User: The target is Protein Syd from Alteromonadaceae.
Target sequence: MALTISNELTQLIGAFTSHHERSGSLLTIPYDSQWPSPCYLKQGDEGELVPWEPKRQSDSQQSALSFKNVEEALDIKLNADFCQFFTQFFSNNLPVAAEHGACELLQVWNEEDFERLQQNLIGHLLMKKRLKQAPTLFFALTDEDDFVLSVLNSTGEVVLEQVGRPPQKVISPSLPAFIATLRAE
Starting binder sequence: MREGETEEEFFERVKKHSEKYKPFIKGNVKYLTEEDFDELLEIAKKLFENVDEAEFIYLYWKRVKEAE

Modelled complex:
């Protein structure tokens, strides 16, 4: 069976939830009324730790989120796995363990956060063009400043990238394959 | 800026909600020209309804560059 973002991300999020249940702690986040999200399980006072959980974007009555307008604005086709990765769930970022060390998968908290992701992606792609480097699509932070994980747009490979430099090495042949190797932290 | 928000409250909110993009903000500040930032701003204004121009571009362009 082929690996898909939807299946692999669903399995990872399920493992993430189970991991925290076994540790005896709920997922909590400081409440921020200026940054609303369907992920909050309750309201709280500003800064109060409240429980949250990832929520499927498809459960919303709003229009589906997509990168189509970014693709048209920059005249570029974005890797489909990358686009699917950010359009399945609303969530806080996901701390995970990869074979090469800890990393933090970006996710979008709400629709405004999806717009911020796109703005930063546009800036990143303009930078790659200015530096005459192949387009990359960032999706994860590492424990080292400036080092991120990205999808190489032309091949779909997951690469280790220092922002501003060409990718250093290939980590995985694809984003779904990469996600399949991750463990929740 | 949101209705009733002071300039100080605006900057704290934008900083808080942009923290996860910090490596990319730093890269954009380091490598993009002012003309590239103008292009980024024009694209963002055209594409996004929920983005306050001041929330995003002010954080990246004016403040970060001035800190150099």
């Amino acid at each position: 069976m082929a690996l898909t973002i939807s299946n692999e991300l669903t399995q990872l999020i399920g493992a993430f939830t189970s991991h925290h249940e076994r540790s005896g702690s709920l997922l909590t986040i400081p409440y921020d009324s200026q940054w609303p999200s369907p992920c909050y399980l309750k309201q709280g006072d500003e800064g109060e730790l409240v429980p949250w959980e990832p929520k499927r974007q498809s459960d919303s009555q709003q229009s589906a989120l997509s990168f189509k307008n970014v693709e048209e604005a920059l005249d570029i086709k974005l890797n489909a796995d990358f686009c699917q990765f950010f359009t399945q769930f609303f969530s806080n970022n996901l701390p995970v363990a990869a074979e090469h060390g800890a990393c933090e998968l970006l996710q979008v908290w709400n629709e405004e956060d999806f717009e911020r992701l796109q703005q930063n992606l546009i800036g990143h792609l303009l930078m790659k063009k200015r530096l005459k480097q192949a387009p990359t699509l960032f999706f994860a932070l590492t424990d080292e400043d400036d080092f991120v994980l990205s999808v190489l747009n032309s091949t779909g490979e997951v690469v280790l990238e220092q922002v501003g430099r060409p990718p250093q090495k290939v980590i995985s042949p694809s984003l779904p394959a990469f996600i399949a190797t991750l463990r929740a932290e | 800026m949101r209705e009733g928000e002071t300039e100080e409250e605006f900057f704290e909110r934008v900083k808080k909600h942009s923290e996860k993009y910090k490596p990319f903000i730093k890269g954009n500040v380091k490598y993009l020209t002012e003309e590239d930032f103008d292009e980024l701003l024009e694209i963002a204004k055209k594409l996004f309804e929920n983005v306050d121009e001041a929330e995003f571009i002010y954080l990246y362009w004016k403040r970060v560059k001035e800190a150099e």
All structures here, and the direction of every binding change, are computed predictions that no measurement has confirmed. The first step combines R13Y, G27A and F37L. What do the old residues do, and what follows?

Advisor: Arg13, on the binder's first helix, lies against the target's Gln34 with its positive charge near the target's Arg116. Gly27, further along that helix, only grazes the target's Met127 and Val163. Phe37, on the second helix, has no lasting contact with the target. Together the three replacements are predicted to stabilize the complex, so all three enter the template. Tyr13 now reaches the target's Gln34 and Trp35 and hydrogen-bonds to Glu112, while Ala27 touches Asp146 and Val163. Leu37 still makes no lasting contact. Removing a positive charge from beside Arg116 may help, but the step cannot say which replacement matters most.

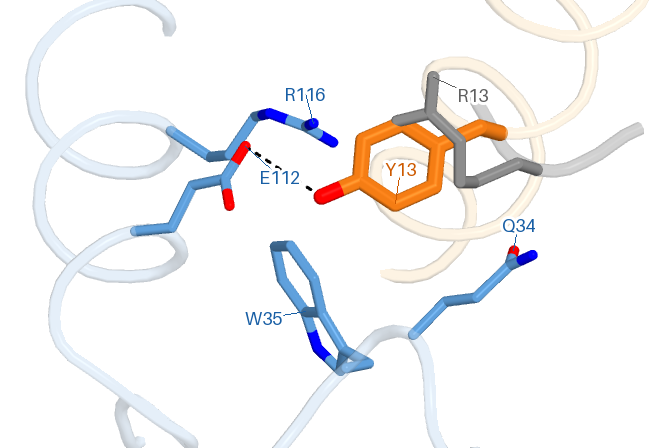
Close-up of R13Y, with the old side chain in gray, the new one in orange and the target's Gln34, Trp35, Glu112 and Arg116 in blue. These views use one predicted model apiece and draw its polar contacts as dashes; the text counts only contacts that most of the models share.

User: Next is L40M, on the second helix. What does the leucine touch, and can methionine stand in for it?

Advisor: Leu40 sits against the target's Gln119, Ile122, Gly123 and Leu126. The replacement is predicted to leave the complex about as stable as before, and the template keeps leucine. Met40 retains contact with Gln119 and Gly123 but not with Ile122 or Leu126. Both side chains are nonpolar and similar in size, which probably explains the small effect.

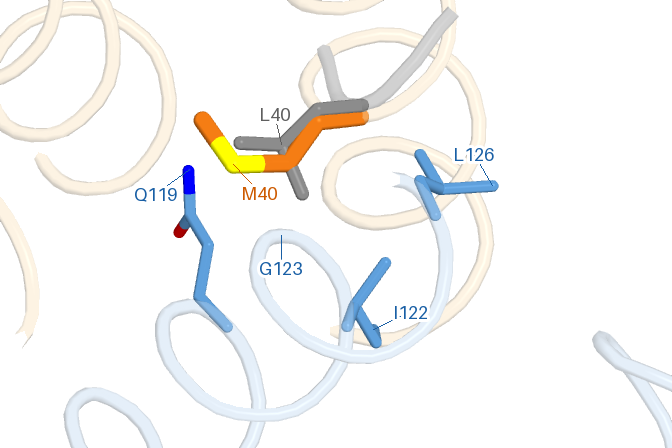
Close-up of L40M with the target's Gln119, Ile122, Gly123 and Leu126.

User: Now three at once: T33N in a loop, D36A on the second helix and I57F on the third. What is at stake?

Advisor: Thr33 has only a marginal contact with the target's Arg130. Asp36 lies against that same arginine and forms a salt bridge with it. Ile57 rests on the target's Arg116 and Gln119. The predicted stability hardly moves, and none of the three is kept. Asn33 gains a hydrogen bond to Arg130, Ala36 keeps contact with it but loses the salt bridge, and Phe57 adds Asn120 to its neighbors. Gains and losses may offset one another, though the combined step cannot show that.

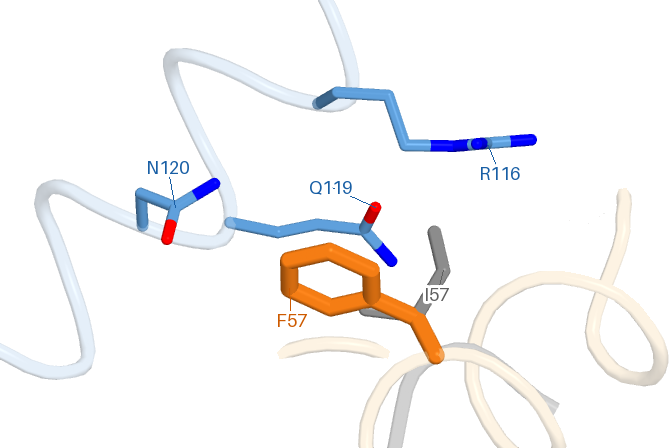
Close-up of I57F with the target's Arg116, Gln119 and Asn120.

User: What about H17W, on the first helix?

Advisor: His17 hydrogen-bonds to the target's Asp32 and lies against Trp35, while its backbone hydrogen-bonds to Arg116. Tryptophan is predicted to destabilize the complex, so histidine stays. Trp17 keeps the hydrogen bond to Asp32 and the contact with Trp35, but the backbone hydrogen bond to Arg116 is gone. The likely problem is size: this spot seems to suit a side chain no bulkier than histidine.

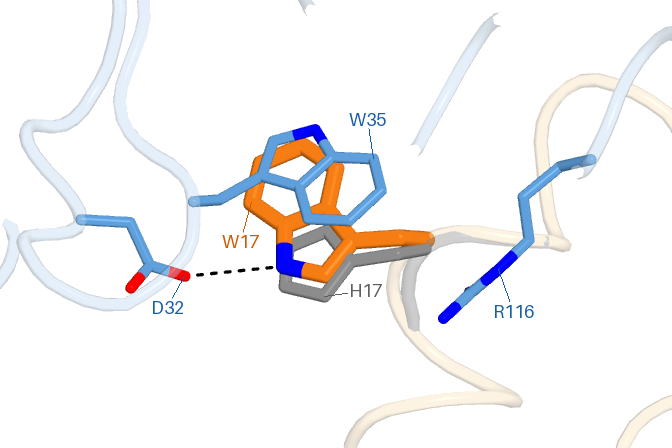
Close-up of H17W with the target's Asp32, Trp35 and Arg116.

User: Then N28F, also on the first helix. It trades a polar side chain for a large aromatic one. What does the asparagine do first?

Advisor: Asn28 hydrogen-bonds to the target's His124 and touches both His124 and Met127. Its replacement is predicted to stabilize the complex, and Phe28 joins the template. The hydrogen bond disappears, but the phenylalanine lies across Asn120, Gly123, His124 and Met127. Since this replacement is made alone, the gain belongs to it, probably because the larger nonpolar surface is worth more here than one polar contact.

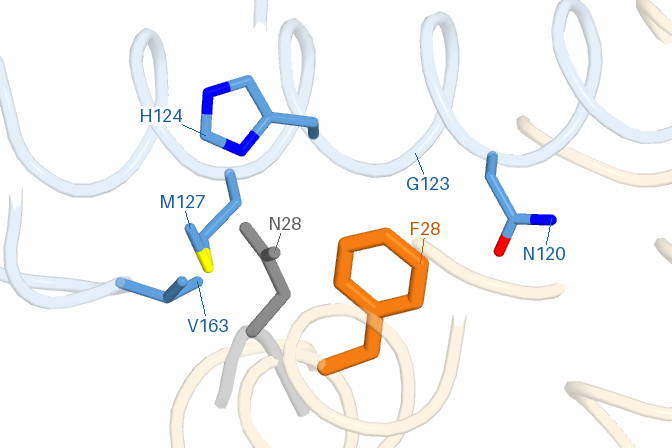
Close-up of N28F with the target's Asn120, Gly123, His124, Met127 and Val163.

User: With Phe28 in place, the next step returns to position 40 with L40F. What changes there?

Advisor: In this template, Leu40 touches the target's Ile122 and Gly123. Phenylalanine is predicted to make little difference to stability, so leucine remains. Phe40 covers more of the target, adding Gln119 and Leu126, while nearby binder residues lose a few contacts of their own. Like methionine, it keeps the position nonpolar, which may be what counts.

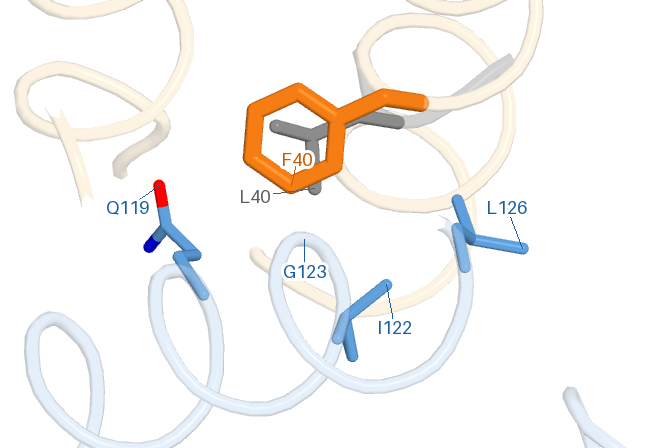
Close-up of L40F with the target's Gln119, Ile122, Gly123 and Leu126.

User: And H17R? Arginine would bring a full positive charge near the target's Asp32.

Advisor: His17 currently hydrogen-bonds to the target's Asp32 and Trp35 and lies against Trp35. The arginine is predicted to destabilize the complex, and the template keeps histidine. Arg17 does form a salt bridge with Asp32, and it touches Trp35 and Arg116. The new salt bridge evidently isn't enough in the prediction. As with tryptophan, a longer, bulkier side chain may simply fit less well than histidine.

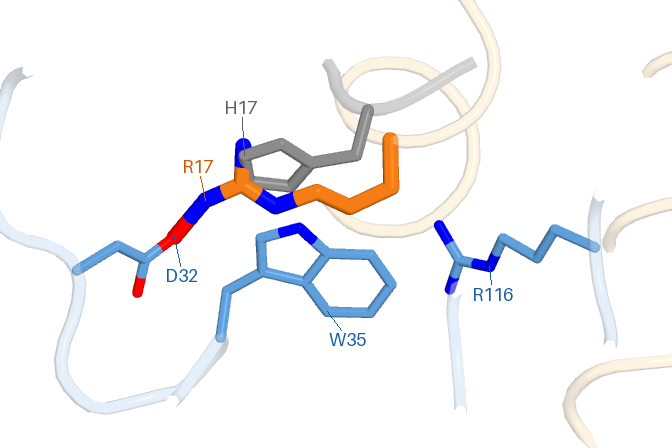
Close-up of H17R with the target's Asp32, Trp35 and Arg116.

User: The following step is a small one, A44S on the second helix. What does that alanine meet?

Advisor: Ala44 contacts the target's Gln119 and nothing else. Serine is predicted to leave stability essentially unchanged, and alanine is retained. Ser44 touches the same glutamine. One added hydroxyl is a minor change in size, consistent with so small an effect.

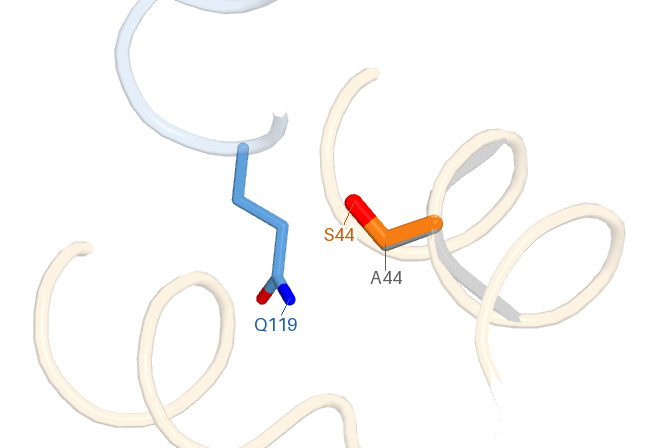
Close-up of A44S with the target's Gln119.

User: Next, L32V, D36K and A44N go in together. What do the originals contribute?

Advisor: Leu32, in the loop after the first helix, rests on the target's Met127. Asp36 lies against Arg130 and forms a salt bridge with it, and Ala44 touches Gln119. The combination is predicted to destabilize the complex, so none of it is carried forward. Val32 touches Met127 and Arg130, Asn44 still meets Gln119, and Lys36 sits against Arg130 without the salt bridge. Two positive charges side by side are a plausible cause, but the step does not isolate D36K.

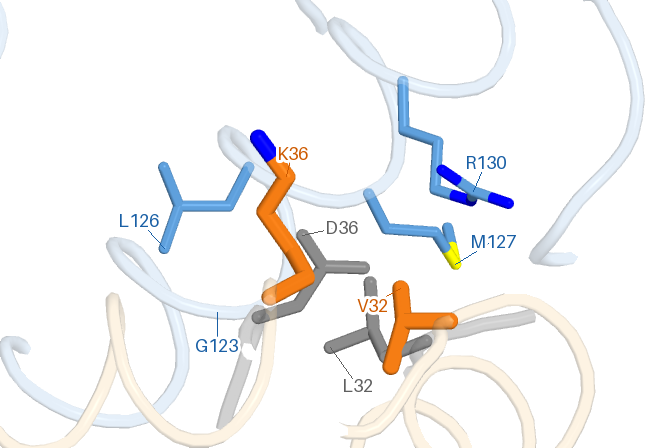
Close-up of L32V and D36K with the target's Gly123, Leu126, Met127 and Arg130.

User: Now T33Q, L40S and E53Q together. Which of the old residues are well engaged?

Advisor: Thr33 just brushes the target's Arg130. Leu40 lies against Ile122 and Gly123. Glu53, on the third helix, touches Arg116, Gln119 and Asn120, with a salt bridge to Arg116 and a hydrogen bond to Asn120. This trio is predicted to destabilize the complex strongly, and the template stays as it was. Gln33 and Ser40 have no lasting contact with the target, and Gln53 keeps only Gln119. Losing nonpolar contact at 40 and the charge pairing at 53 could both contribute; their shares cannot be separated.

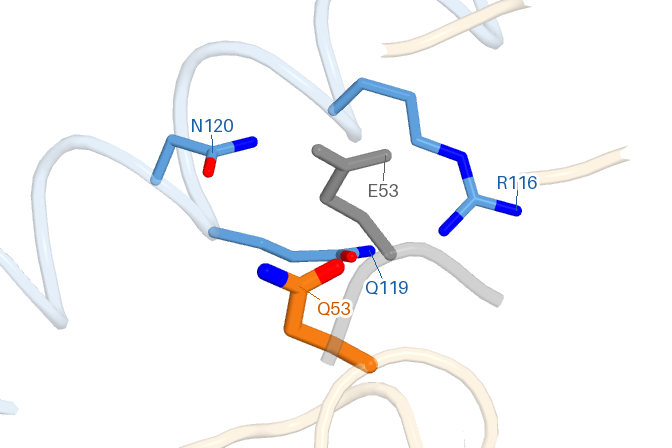
Close-up of E53Q with the target's Arg116, Gln119 and Asn120.

User: What about K20A, on the first helix?

Advisor: Lys20 lies against the target's Leu106, hydrogen-bonds through its side chain to the backbone of Gln107 and forms a salt bridge with Asp113. Alanine is predicted to destabilize the complex, so lysine stays. Ala20 has only faint contact with Asn93, Leu106 and Leu141. The short, uncharged side chain cannot replace the salt bridge, which is the likeliest reason.

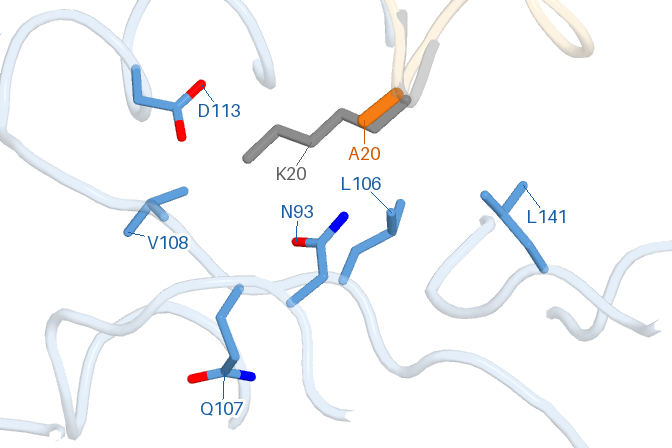
Close-up of K20A with the target's Asn93, Leu106, Gln107, Val108, Asp113 and Leu141.

User: Next comes I43F, on the second helix. Is there space for an aromatic ring?

Advisor: Ile43 touches the target's Ile122. With phenylalanine, predicted stability stays about the same, and isoleucine is kept. Phe43 does find room, reaching Ala73 and Leu74 as well as Ile122. The contacts alone do not explain why this wider reach brings no predicted gain.

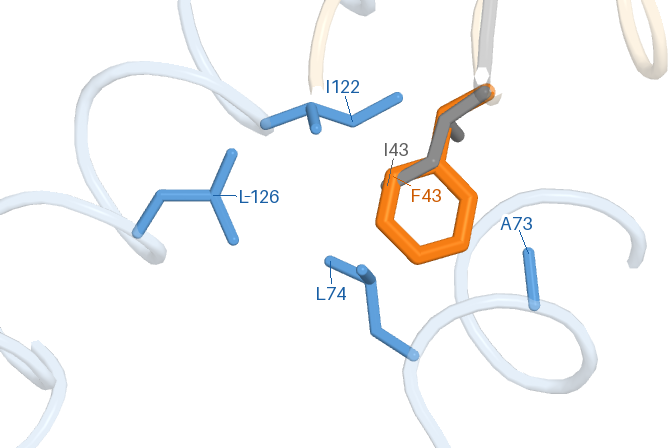
Close-up of I43F with the target's Ala73, Leu74, Ile122 and Leu126.

User: Back to position 20 with K20D, which reverses the charge. What happens?

Advisor: The lysine's partners are the same as before: contact with the target's Leu106, a hydrogen bond to the backbone of Gln107 and a salt bridge with Asp113. Aspartate is predicted to destabilize the complex, and Lys20 is retained. Asp20 hydrogen-bonds to Asn93 and still touches Leu106, but its negative charge lies near the target's Glu104. Together with the alanine result, this suggests that the positive charge matters here.

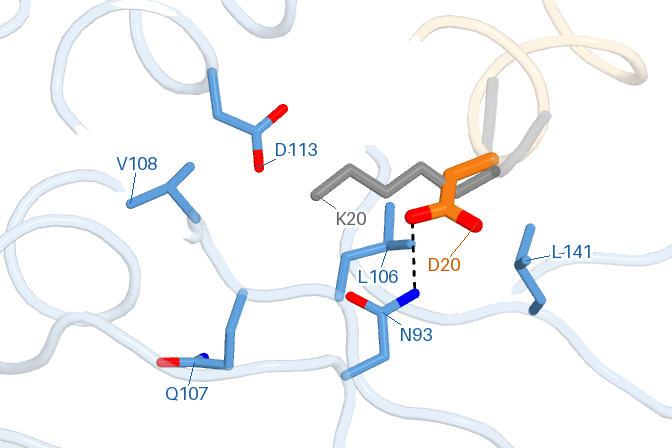
Close-up of K20D with the target's Asn93, Leu106, Gln107, Val108, Asp113 and Leu141.

User: The next step joins R2I, Y31L and E39M. What roles do those residues have?

Advisor: Arg2, near the start of the chain, has no lasting contact with the target in this template. Tyr31, at the end of the first helix, lies against the target's Met127, Leu131 and Gly164. Glu39, on the second helix, touches Leu126. The combination is predicted to destabilize the complex strongly, so all three originals stay. Leu31 loses Gly164 but keeps Met127 and Leu131, Met39 still touches Leu126, and Ile2 remains out of contact. These changes look too modest to account for so large an effect, and no single replacement can be blamed.

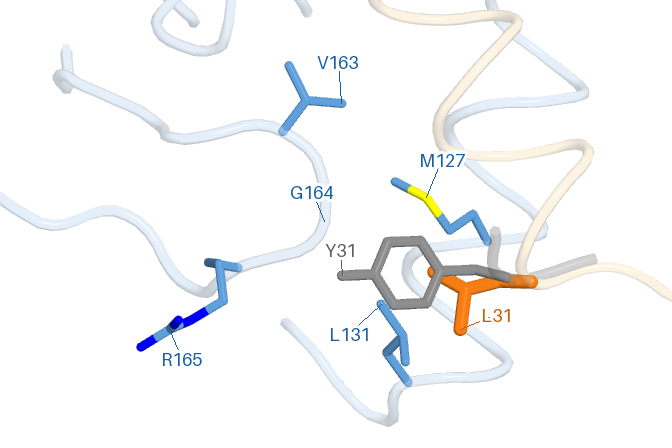
Close-up of Y31L with the target's Met127, Leu131, Val163, Gly164 and Arg165.

User: Then L40N, F48K and N50K in one step. What do they replace?

Advisor: Leu40 covers the target's Ile122 and Gly123. Phe48, in the loop after the second helix, rests on Glu115, Gln118, Gln119 and Ile122. Asn50, in the same loop, touches and hydrogen-bonds to Glu112, and its backbone hydrogen-bonds to Gln119. The set is predicted to destabilize the complex, and none is adopted. Asn40 hydrogen-bonds to the backbone of Gly123, and Lys50 gains a salt bridge with Glu112, yet Lys48 loses all lasting contact. The lost nonpolar contact at 40 and 48 probably outweighs the new polar links, though the step cannot divide the effect.

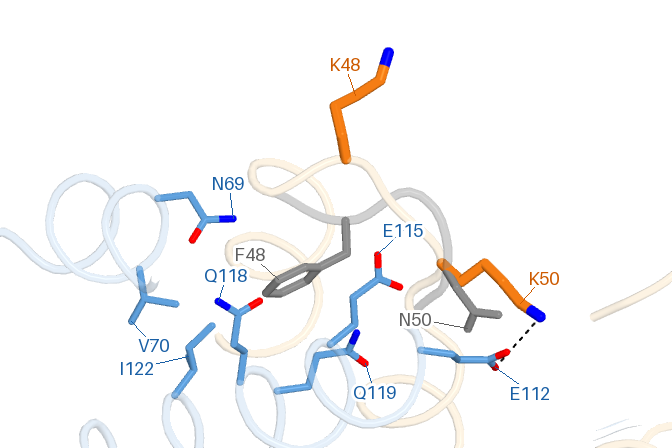
Close-up of F48K and N50K with the target's Asn69, Val70, Glu112, Glu115, Gln118, Gln119 and Ile122.

User: Position 48 comes up again, alone this time, as F48M. How does that compare?

Advisor: Phe48 still has its four neighbors on the target: Glu115, Gln118, Gln119 and Ile122. Methionine is predicted to leave stability nearly unchanged, and phenylalanine stays in the template. Met48 keeps all but Ile122. A sizeable nonpolar side chain, aromatic or not, may be enough at this position.

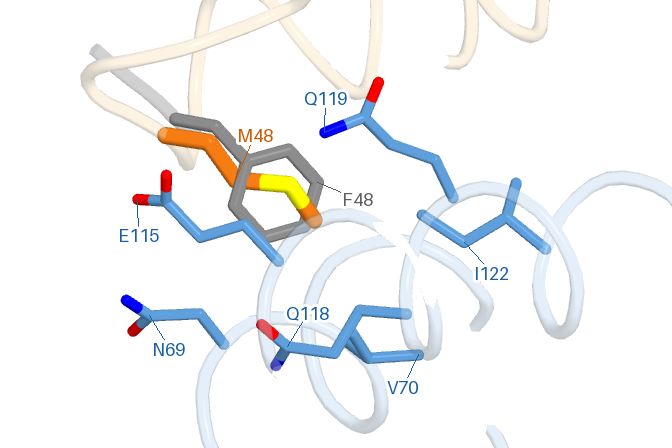
Close-up of F48M with the target's Asn69, Val70, Glu115, Gln118, Gln119 and Ile122.

User: And D36Y, on the second helix?

Advisor: Asp36 contacts the target's Arg130 and pairs with its charge. Replacing it with tyrosine is predicted to have little effect on stability, so aspartate remains. Tyr36 loses the salt bridge but still lies against Arg130. That contact may compensate for the lost charge pairing.

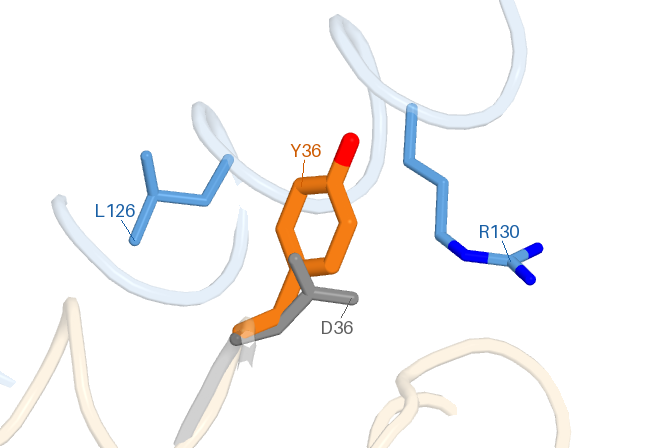
Close-up of D36Y with the target's Leu126 and Arg130.

User: Next is A54L, on the third helix. What does the alanine do there?

Advisor: Ala54 meets the target through its backbone, which hydrogen-bonds to Gln119. Leucine is predicted to make no real difference to stability, and alanine is kept. Leu54 preserves the backbone hydrogen bond and adds side-chain contact with Gln119. Extra contact with a single polar residue may be worth little.

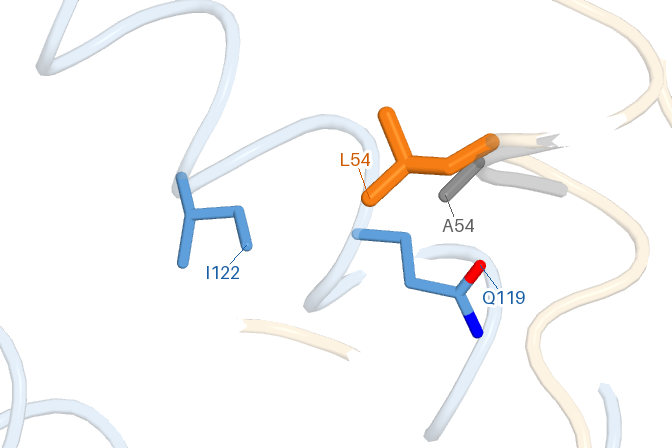
Close-up of A54L with the target's Gln119 and Ile122.

User: Where does that leave the template, and how does it compare with the start?

Advisor: It is the best design overall, carrying R13Y, G27A, F37L and N28F, and it is predicted to be far more stable in complex with the target than the starting design.
Final binder sequence: MREGETEEEFFEYVKKHSEKYKPFIKAFVKYLTEEDLDELLEIAKKLFENVDEAEFIYLYWKRVKEAE

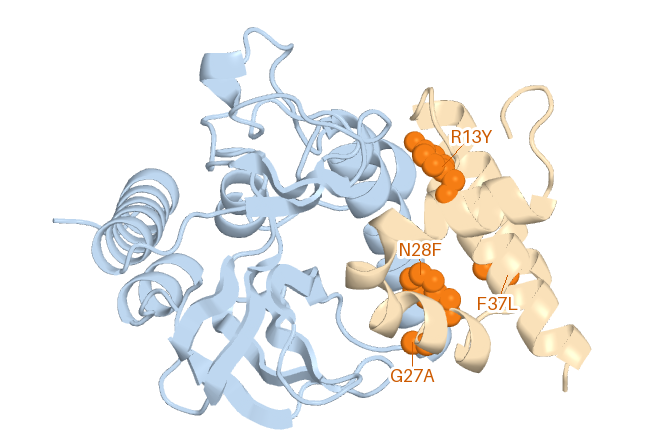
The whole final complex, with the target in pale blue, the binder in pale orange and the side chains that differ from the start as orange spheres.

User: So what does this target want from a binder?

Advisor: The predictions favor a nonpolar center with well-placed charges around it. The clearest gain is at position 28, where a large aromatic side chain covers the target's Asn120, Gly123, His124 and Met127. Position 40 accepts leucine, methionine or phenylalanine against Ile122 and Gly123; both steps that put a polar residue there do worse, though each also changes other positions. Position 48 likewise accepts phenylalanine or methionine, while lysine appears only in a losing combination.

Around that center, position 20 calls for lysine, facing the target's Asp113: both alanine and aspartate are predicted to weaken binding. Position 17 favors histidine, beside Asp32 and Trp35, over the bulkier tryptophan and arginine. Glu53 pairs with Arg116 and seems worth keeping, but its loss is tested only alongside other replacements. The same caution applies to Tyr31, and to the benefit of tyrosine at position 13.

Other positions are more forgiving. Tyrosine can replace Asp36 beside Arg130 at little predicted cost, so that salt bridge does not look essential; lysine there is a doubtful choice, seen only in a losing combination. Isoleucine or phenylalanine serves at 43, alanine or serine at 44, and alanine or leucine at 54.

What to avoid, then, is removing or reversing the charge at 20, enlarging the side chain at 17 and, more tentatively, placing polar residues at 40 or 48. Nor is a new contact a gain in itself: the salt bridge from Arg17 and the wider reach of Phe43 both fail to improve the predicted binding.